User: An exposed phenylalanine sits on a strand of my target, a DUF4912 domain-containing protein from Eubacteriales, possibly just one domain of it. How does my 76-residue minibinder meet that surface?

Target: MDHQHIPVPLPPDYHENALFLLVQSPRVLYVYWELSPGLKDLLEKKEKVQIRLNIEGRGPFYTTEFNMSQKSFYFSDVEPGLTYNCEIGIISHDNLFYPLLRSNSVSTPLDRPADGRTLAEAPPDNLPSSSSWGLPKDDK

Starting binder: MSSRLIERVERRMREALQGYRQRPRDRREAFQSLQTVFDEIVREEAAREPVSDEDLRRARFVAIQYIIRFIRSLRR

The two are predicted to dock like this:
């Protein structure tokens, strides 16, 4: 289990906090949070609080100032077909990010090709039915 | 565009939540499970007829609100 070195003591009500990440569309994620009074007090004392959307296996995708007066935020223009998580954390005097809350992981679906121009944008020649690596050989 | 998609999705979500409320809940486990169930509901109902991207976005937003409301009910 990853252990995060946190530069501040966590409040007694820390377990009451929640950060949930959900898929709105292939390119839009929704994050919702509930902050305990103790964590709110801690964050109000910090100069820089950020919310970050991370692509798992790659790293930070988008970072912005965390607005504690809201309960949710939309990440638009995310990439489809990737797995994300979200973190709320602080920037300490060492200029490093220390996550205080971490969301679940979600995966964006692939975009629909509804805006595809034509079927003429064909992939490489049709795969022969006998060489399909995917699944049943009986194509009927 | 079609409010029938949203009505069908809401009905199935409410039905799923009734069964789910009868089991003990860790909030994280409940959230994960509901995401899976509600995503399946939206996909299945959207596949029954052509739907606009806007209606699909609205249906997913409704699912998000149902999940959030349920998770809040588990906060004690």
């Amino acid at each position: 289990m990853d252990h995060q070195h946190i530069p501040v003591p966590l409040p007694p009500d820390y377990h009451e906090n929640a950060l949930f990440l959900l898929v709105q569309s292939p390119r839009v994620l929704y994050v919702y949070w509930e902050l305990s009074p103790g964590l709110k007090d801690l964050l109000e004392k910090k100069e820089k609080v950020q919310i970050r959307l991370n692509i798992e296996g790659r790293g930070p995708f988008y970072t912005t100032e965390f607005n504690m007066s809201q309960k949710s935020f939309y990440f638009s223009d995310v990439e489809p077909g990737l797995t994300y998580n979200c973190e709320i954390g602080i920037i300490s005097h060492d200029n490093l990010f220390y996550p205080l809350l971490r969301s679940n992981s979600v995966s964006t679906p692939l975009d629909r090709p509804a805006d595809g121009r034509t079927l003429a944008e064909a992939p490489p020649d049709n795969l022969p039915s006998s060489s399909s690596w995917g699944l049943p050989k009986d194509d009927k | 565009m079609s409010s029938r998609l949203i009505e069908r999705v809401e009905r199935r979500m409410r039905e799923a939540l009734q069964g789910y409320r009868q089991r003990p809940r860790d909030r994280r486990e409940a959230f994960q499970s509901l995401q899976t169930v509600f995503d399946e509901i939206v996909r299945e109902e959207a596949a029954r007829e052509p739907v606009s991207d806007e209606d699909l976005r609205r249906a997913r937003f409704v699912a998000i609100q149902y999940i959030i409301r349920f998770i809040r009910s588990l906060r004690r």

Advisor: That residue is the target's Phe20, which shares a sheet with Leu22, Tyr30, Tyr32 and Glu34. The binder lays its second and third helices across this sheet. Nothing here has been made or assayed, so structures and binding effects alike are predictions. Each variant is compared with the reference, the best design so far.

User: What happens with Gln65 to Trp, in the binder's third helix?

Advisor: Predicted binding stays about the same. The glutamine only grazes the target's Tyr30, while the tryptophan rests against the target's Leu135 as the binder repositions. The new nonpolar contact brings no evident gain, so the starting design remains the reference.

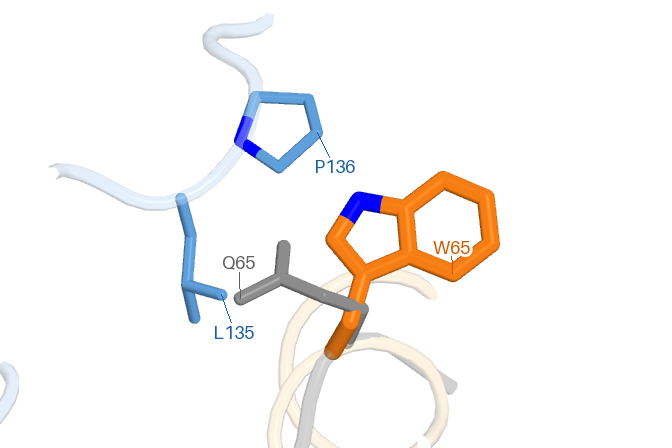
Gln65 to Trp near the target's Leu135 and Pro136, with the old binder overlaid on the new pose, the old side chain gray, the new one orange and target residues blue. The close-ups each come from a single predicted structure, whose polar contacts are dashed; only those that persist from model to model count as bonds in the text.

User: And Asp53 to Ser, in the same helix?

Advisor: This variant is predicted to bind about as tightly as the reference. The aspartate has no lasting target contact, and the serine, in a shifted pose, merely brushes the target's Thr118. The change is not kept.

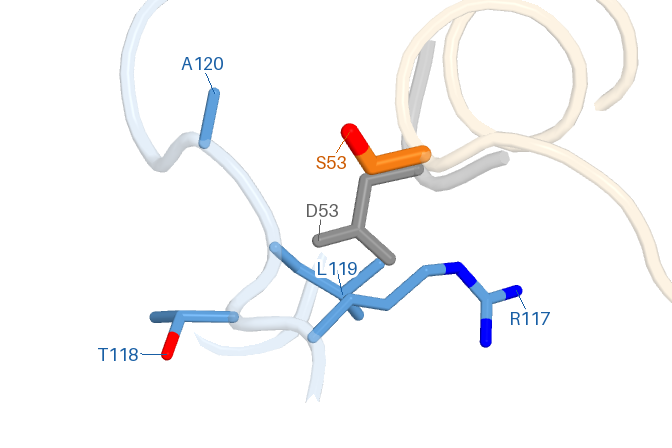
Asp53 to Ser near the target's Arg117, Thr118 and Leu119, with the old binder overlaid.

User: What about Arg60 to Asn?

Advisor: Predicted binding is essentially unchanged. This third-helix arginine skims the target's Val23 and Gln24. With the binder slightly rearranged, asparagine lies against that Gln24 and hydrogen-bonds to its backbone, but the reference stands.

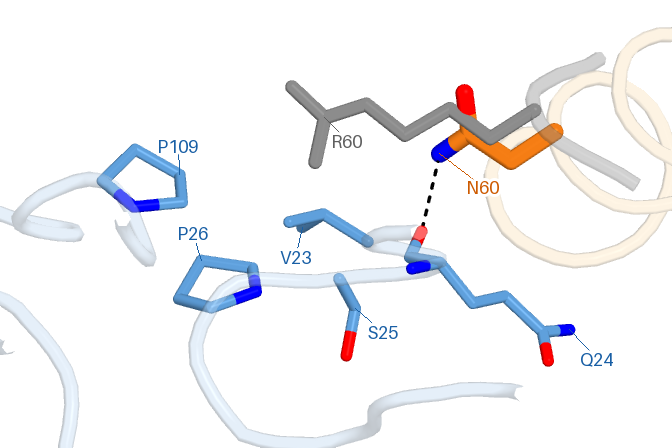
Arg60 to Asn beside the target's Val23, Gln24 and Ser25.

User: Suppose Phe31 to Leu, Arg60 to Gln and Arg72 to Pro come together.

Advisor: The variant is predicted to bind more weakly and is dropped. It has no reliable placement, so its contacts are unknown. In the reference, the second helix's Phe31 covers the target's Phe20, Leu22 and Asn104, while Arg72 lies on the target's Tyr32 and forms a salt bridge with its Glu34. Proline would remove that charge and could distort the third helix, but no single change is isolated.

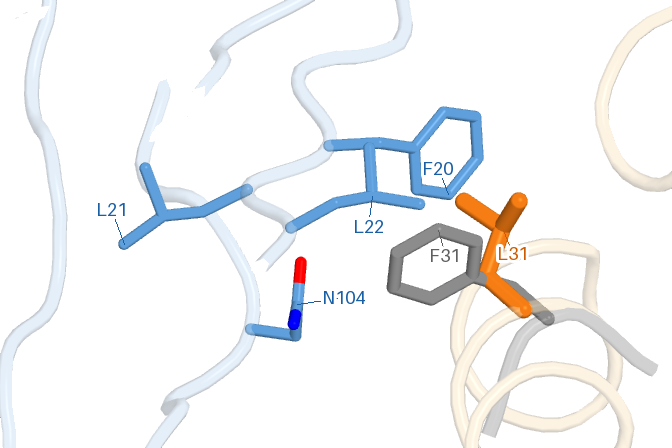
Phe31 to Leu, overlaid on the earlier pose, near the target's Phe20, Leu22 and Asn104.

User: How does Arg27 to Asn fare, in the second helix?

Advisor: It is predicted to bind more weakly. Arg27 makes a salt bridge with the target's Glu34, and the asparagine variant finds no dependable pose. A short, neutral side chain probably cannot replace that charge pairing, so arginine stays.

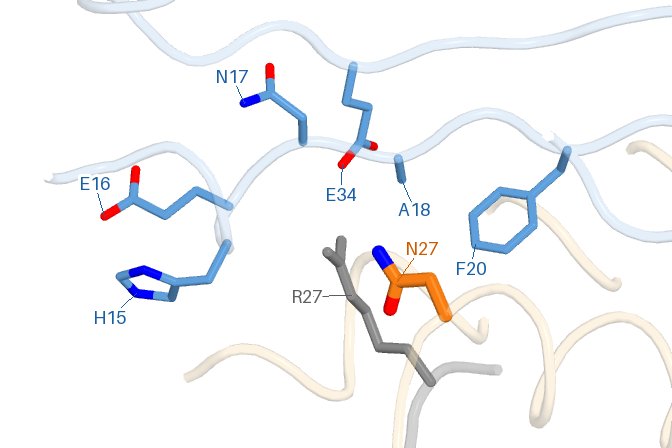
Arg27 to Asn, overlaid on the earlier pose, near the target's Phe20 and Glu34.

User: And Arg27 to Thr with Arg60 to Ile and Ile67 to Gly?

Advisor: Weaker binding is predicted, with the docking uncertain, and the reference holds. Threonine cannot form the salt bridge to the target's Glu34, which fits the asparagine result. However, glycine also removes a light touch on the target's Leu22 and may loosen the third helix, and position 60 changes too, so the cause is unresolved.

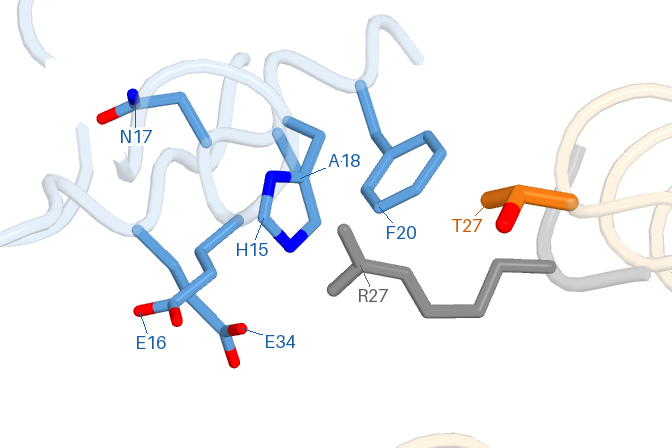
Arg27 to Thr, overlaid on the earlier pose, near the target's Ala18, Phe20 and Glu34.

User: What of Phe61 to Ile, Ile68 to Tyr and Arg72 to His, all in the third helix?

Advisor: This combination is predicted to bind more weakly and is set aside. In the reference, Phe61 meets the target's Tyr74, and Ile68 and Arg72 both meet its Tyr32. The variant has no trustworthy pose. Crowding by tyrosine or the loss of arginine's charge could each contribute.

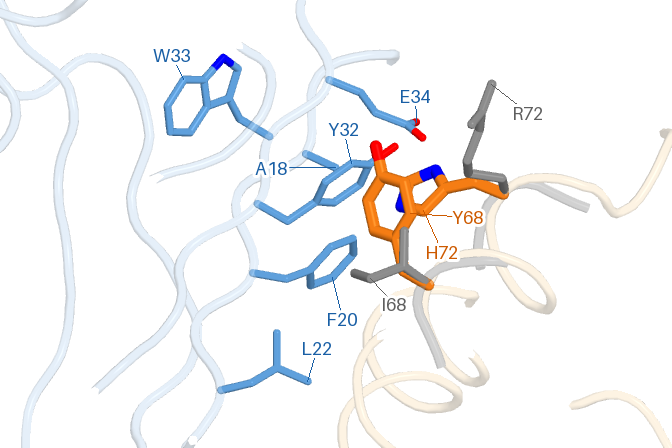
Ile68 to Tyr and Arg72 to His, overlaid on the earlier pose, near the target's Tyr32 and Glu34.

User: What does Arg72 to Phe do alone?

Advisor: The variant is predicted to bind more weakly, and no clear pose emerges. Phenylalanine could in principle lie against the target's Tyr32, but it cannot pair with the target's Glu34. Arginine's long, polar side chain appears to suit this spot despite the target's positive Lys71 nearby, and it stays.

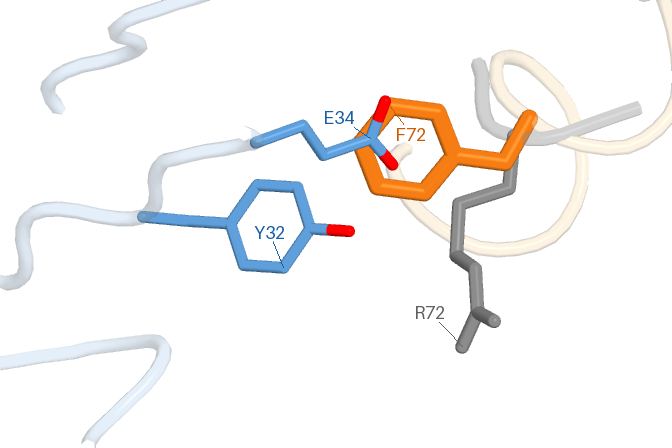
Arg72 to Phe, overlaid on the earlier pose, beside the target's Tyr32 and Glu34.

User: What about Arg27 to Lys?

Advisor: This variant is predicted to bind much more tightly and becomes the reference. Lysine keeps the salt bridge to the target's Glu34 and also nestles against that residue. The binder resettles, and its Arg75 loses its own bridge to the same glutamate. Keeping a positive charge fits the earlier results, but these contacts hardly explain so large a gain.

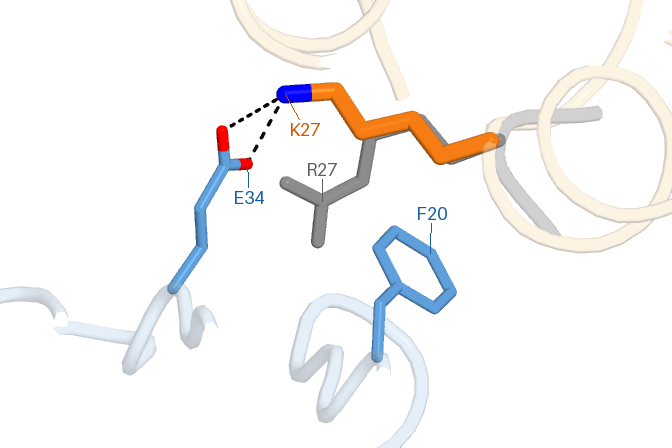
Arg27 to Lys beside the target's Phe20 and Glu34, with the old binder overlaid.

User: From there, what about Ile68 to Ser, Arg69 to Gly and Arg76 to Phe?

Advisor: Much weaker binding is predicted, without a credible pose, so none is kept. In the reference, Ile68 sits against the target's Tyr30 and Tyr32, Arg69 hydrogen-bonds to the backbone of the target's Lys137, and the terminal Arg76 has no regular partner. Losing nonpolar cover for the tyrosines is a plausible cause, though glycine also removes a hydrogen bond and may weaken the helix.

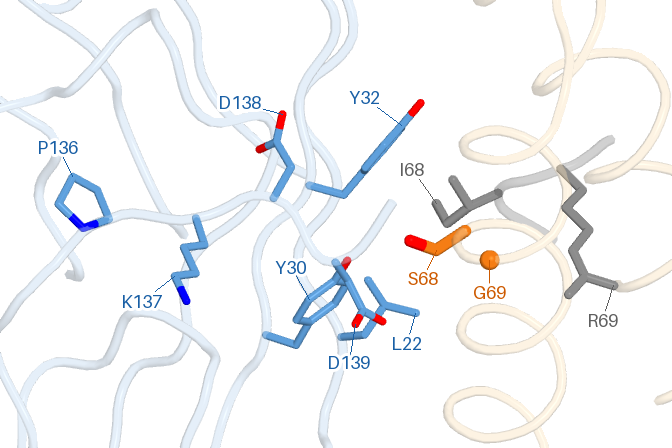
Ile68 to Ser and Arg69 to Gly near the target's Tyr30, Tyr32 and Lys137.

User: And Val51 to Gln, Arg58 to Ile and Phe61 to Leu?

Advisor: Together they are predicted to bind more weakly, leaving the reference as it is. The binder's loop residue 51 loses a faint contact with the target's Arg112, and position 58 makes no steady contact either way. In the altered pose, Leu61 actually sits closer against the target's Gln24 and Tyr74 than the phenylalanine does. The contacts offer no clear explanation.

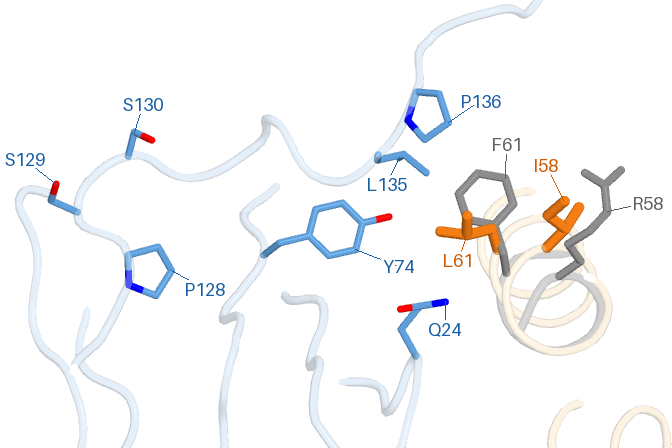
Phe61 to Leu and Arg58 to Ile, with the target's Gln24, Tyr74 and Leu135.

User: What comes of Phe31 to Leu, Asp53 to Asn and Arg60 to Gly?

Advisor: The variant is predicted to bind more tightly, and all three carry forward. Leu31 still covers the target's Phe20 and Leu22, though no longer its Asn104. Asp53, which in the reference pairs with the target's Arg112, gives way to an asparagine that lies against the target's Pro26 and Arg112 and hydrogen-bonds to Asp111 and the Arg112 backbone. Gly60 gives up most of the contact with the target's Gln24.

As the binder shifts, its Leu56 reaches the target's Pro26, its Ile68 reaches Leu22, and its Gln35 moves its hydrogen bond from the backbone of Leu21 to that of Val23. A closer fit may explain the gain, but no one change can claim it.

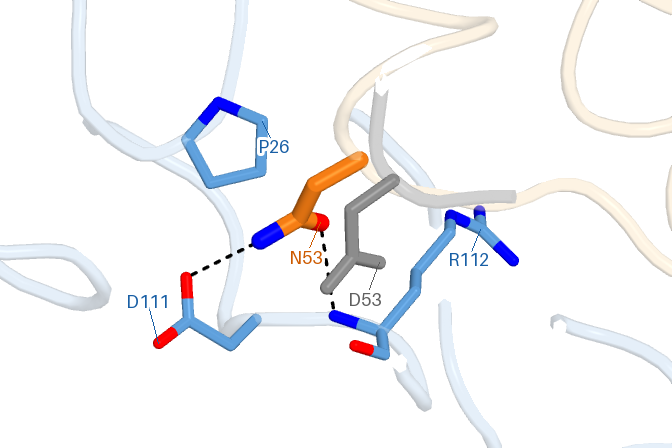
Asp53 to Asn beside the target's Pro26, Asp111 and Arg112, with the old binder overlaid.

User: What if Lys27 to Arg restores the original residue?

Advisor: Tighter binding is predicted, making this the new reference. Both side chains touch the target's Phe20 and form a salt bridge with its Glu34. The binder adjusts so that its Arg28 meets the target's Phe20 and Ser103 and its Gln35 leans on Val23, while its Asn53 loses the bond to the Arg112 backbone. Since lysine is favored in the earlier setting, the choice between these positive residues seems to depend on the surrounding interface.

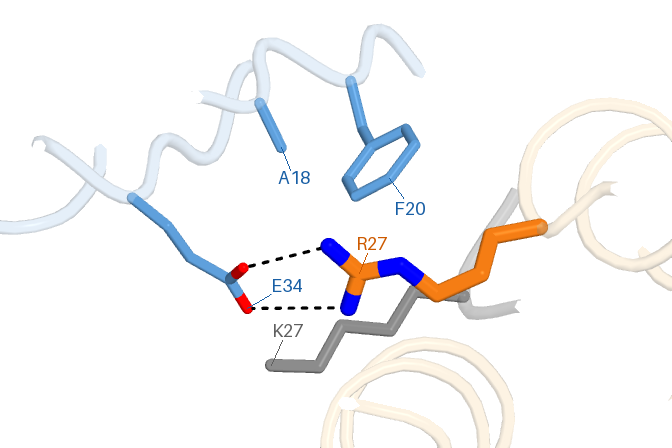
Lys27 to Arg beside the target's Ala18, Phe20 and Glu34.

User: How about Leu31 to Tyr?

Advisor: That variant is predicted to bind much more weakly, with no convincing pose, so leucine stays. Leu31 rests on the target's nonpolar Phe20 and Leu22. Phenylalanine occupies this position in earlier references, so a ring alone may not be the problem. The hydroxyl may be hard to bury, or the rearranged interface may have less room.

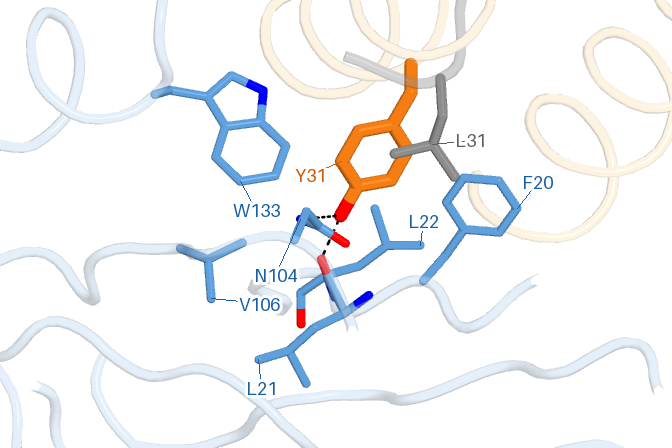
Leu31 to Tyr near the target's Phe20, Leu22 and Asn104.

User: And Gln35 to Pro, in the second helix?

Advisor: The prediction is for much weaker binding, and it is not kept. Glutamine hydrogen-bonds to the backbone of the target's Val23, which proline cannot do. Proline instead lands by the target's Phe20 and Asn104. In this displaced pose, the binder's Phe38 and Ile67 find new contacts, but its Arg27 and Arg28 leave the target's Phe20, and Arg28 loses a bond to the target's Arg102 backbone. Helix distortion may add to the cost.

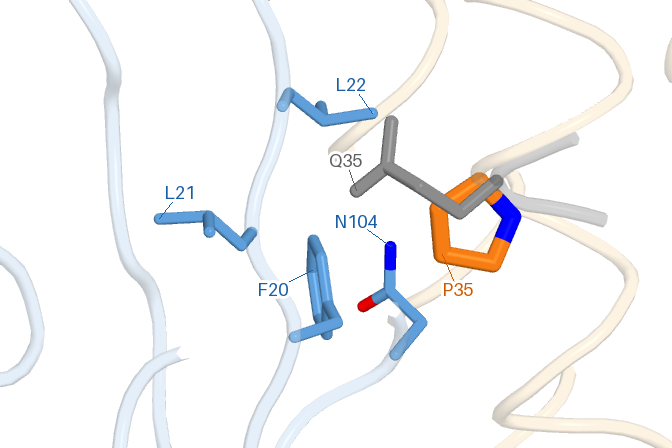
Gln35 to Pro near the target's Phe20, Leu22 and Asn104, with the old binder overlaid.

User: What does Arg43 to Glu do, farther along that helix?

Advisor: It is predicted to bind more tightly and becomes the reference. Neither residue has a sustained target contact, although the binder's Asn53 settles against the target's Pro26 and regains its bond to the Arg112 backbone. Better charge balance in this arginine-rich binder might help, but direct contacts do not account for the result.

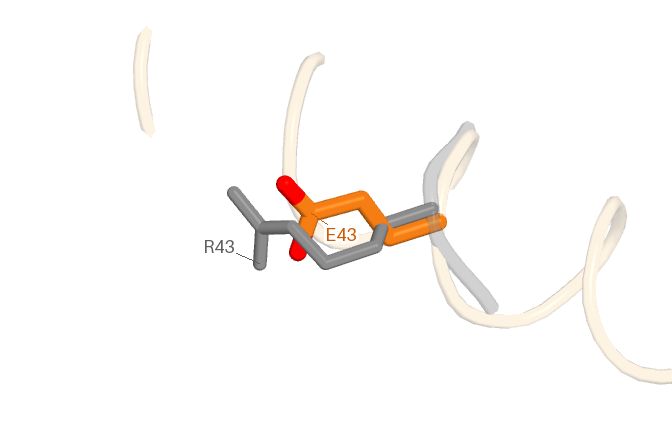
Arg43 to Glu, with the old binder overlaid and no target residue close enough to draw.

User: What about Gln35 to Asn?

Advisor: Much weaker binding is predicted, so glutamine stays. Gln35 fits against the target's Leu22 and Val23 and bonds to the Val23 backbone. Asparagine, one carbon shorter, only brushes the target's Leu21, Leu22, Asn104 and Val106. The binder's Arg28 also leaves the target's Phe20, and its Phe61 leaves Tyr74. Together with the proline result, this suggests that the position needs an amide with enough reach.

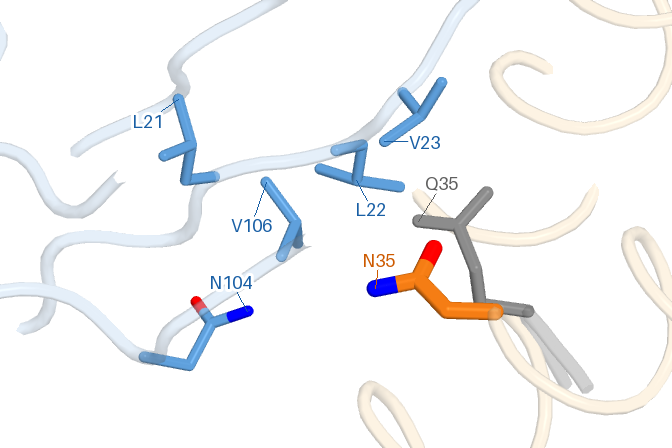
Gln35 to Asn near the target's Leu22, Val23 and Asn104.

User: And Gln32 to Asn, Gly60 to Arg and Phe61 to Asp?

Advisor: This variant is predicted to bind more weakly and is discarded. Asn32 gains a faint touch on the target's Asn104, and Arg60 lies along its Gln24. Asp61 replaces ring contact with the target's Tyr74 by hydrogen bonds to Tyr74 and Gln24. Meanwhile the binder moves, its Asn53 and Leu56 leave the target's Pro26, and Asn53 loses the bond to the target's Asp111. The new polar contacts apparently fail to compensate, though the changes cannot be separated.

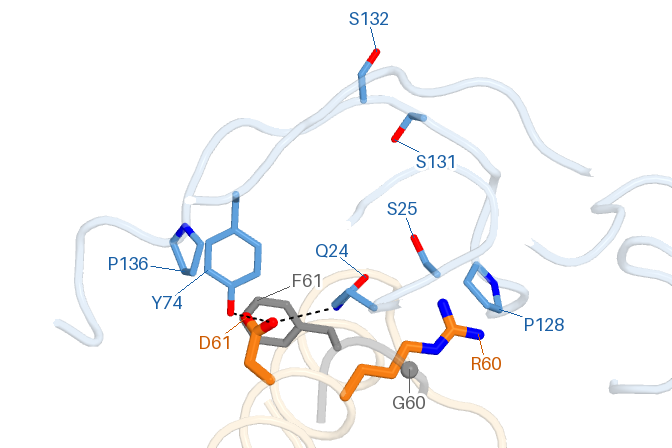
Phe61 to Asp and Gly60 to Arg near the target's Gln24, Ser25 and Tyr74.

User: Which design is best overall, and what does this target want?

Advisor: The best carries Phe31 to Leu, Arg43 to Glu, Asp53 to Asn and Arg60 to Gly, with arginine back at position 27. It is predicted to bind much more tightly than the start, with a confidently modelled interface.

Final binder: MSSRLIERVERRMREALQGYRQRPRDRREALQSLQTVFDEIVEEEAAREPVSNEDLRRAGFVAIQYIIRFIRSLRR

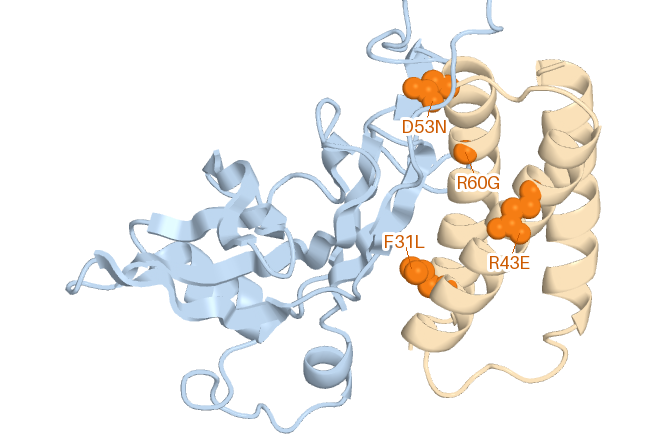
The whole final complex, with the target pale blue, the binder pale orange and side chains that differ from the start as orange spheres.

The predictions favor a nonpolar center, with the binder's Leu31, Ile64, Ile67, Ile68 and Ile71 covering the target's Phe20, Leu22, Tyr30 and Tyr32. Beside it, they favor a long positive side chain at binder position 27 for the target's Glu34, glutamine at 35 for its Val23 backbone, and arginine at 72 against its Tyr32. In the final model, the binder's Arg75 also pairs with the target's Glu34, Arg28 reaches its Phe20 and Arg102 backbone, Phe61 meets its Tyr74, and Asn53 and Leu56 hold the loops around its Pro26 and Arg112, though the value of each is not isolated. Glutamate is favored at binder position 43, away from the interface.

They disfavor short neutral residues at binder position 27, tyrosine at 31, asparagine or proline at 35 and phenylalanine at 72. Replacing Phe61 or Ile68 also looks risky, although that evidence comes only from combined changes.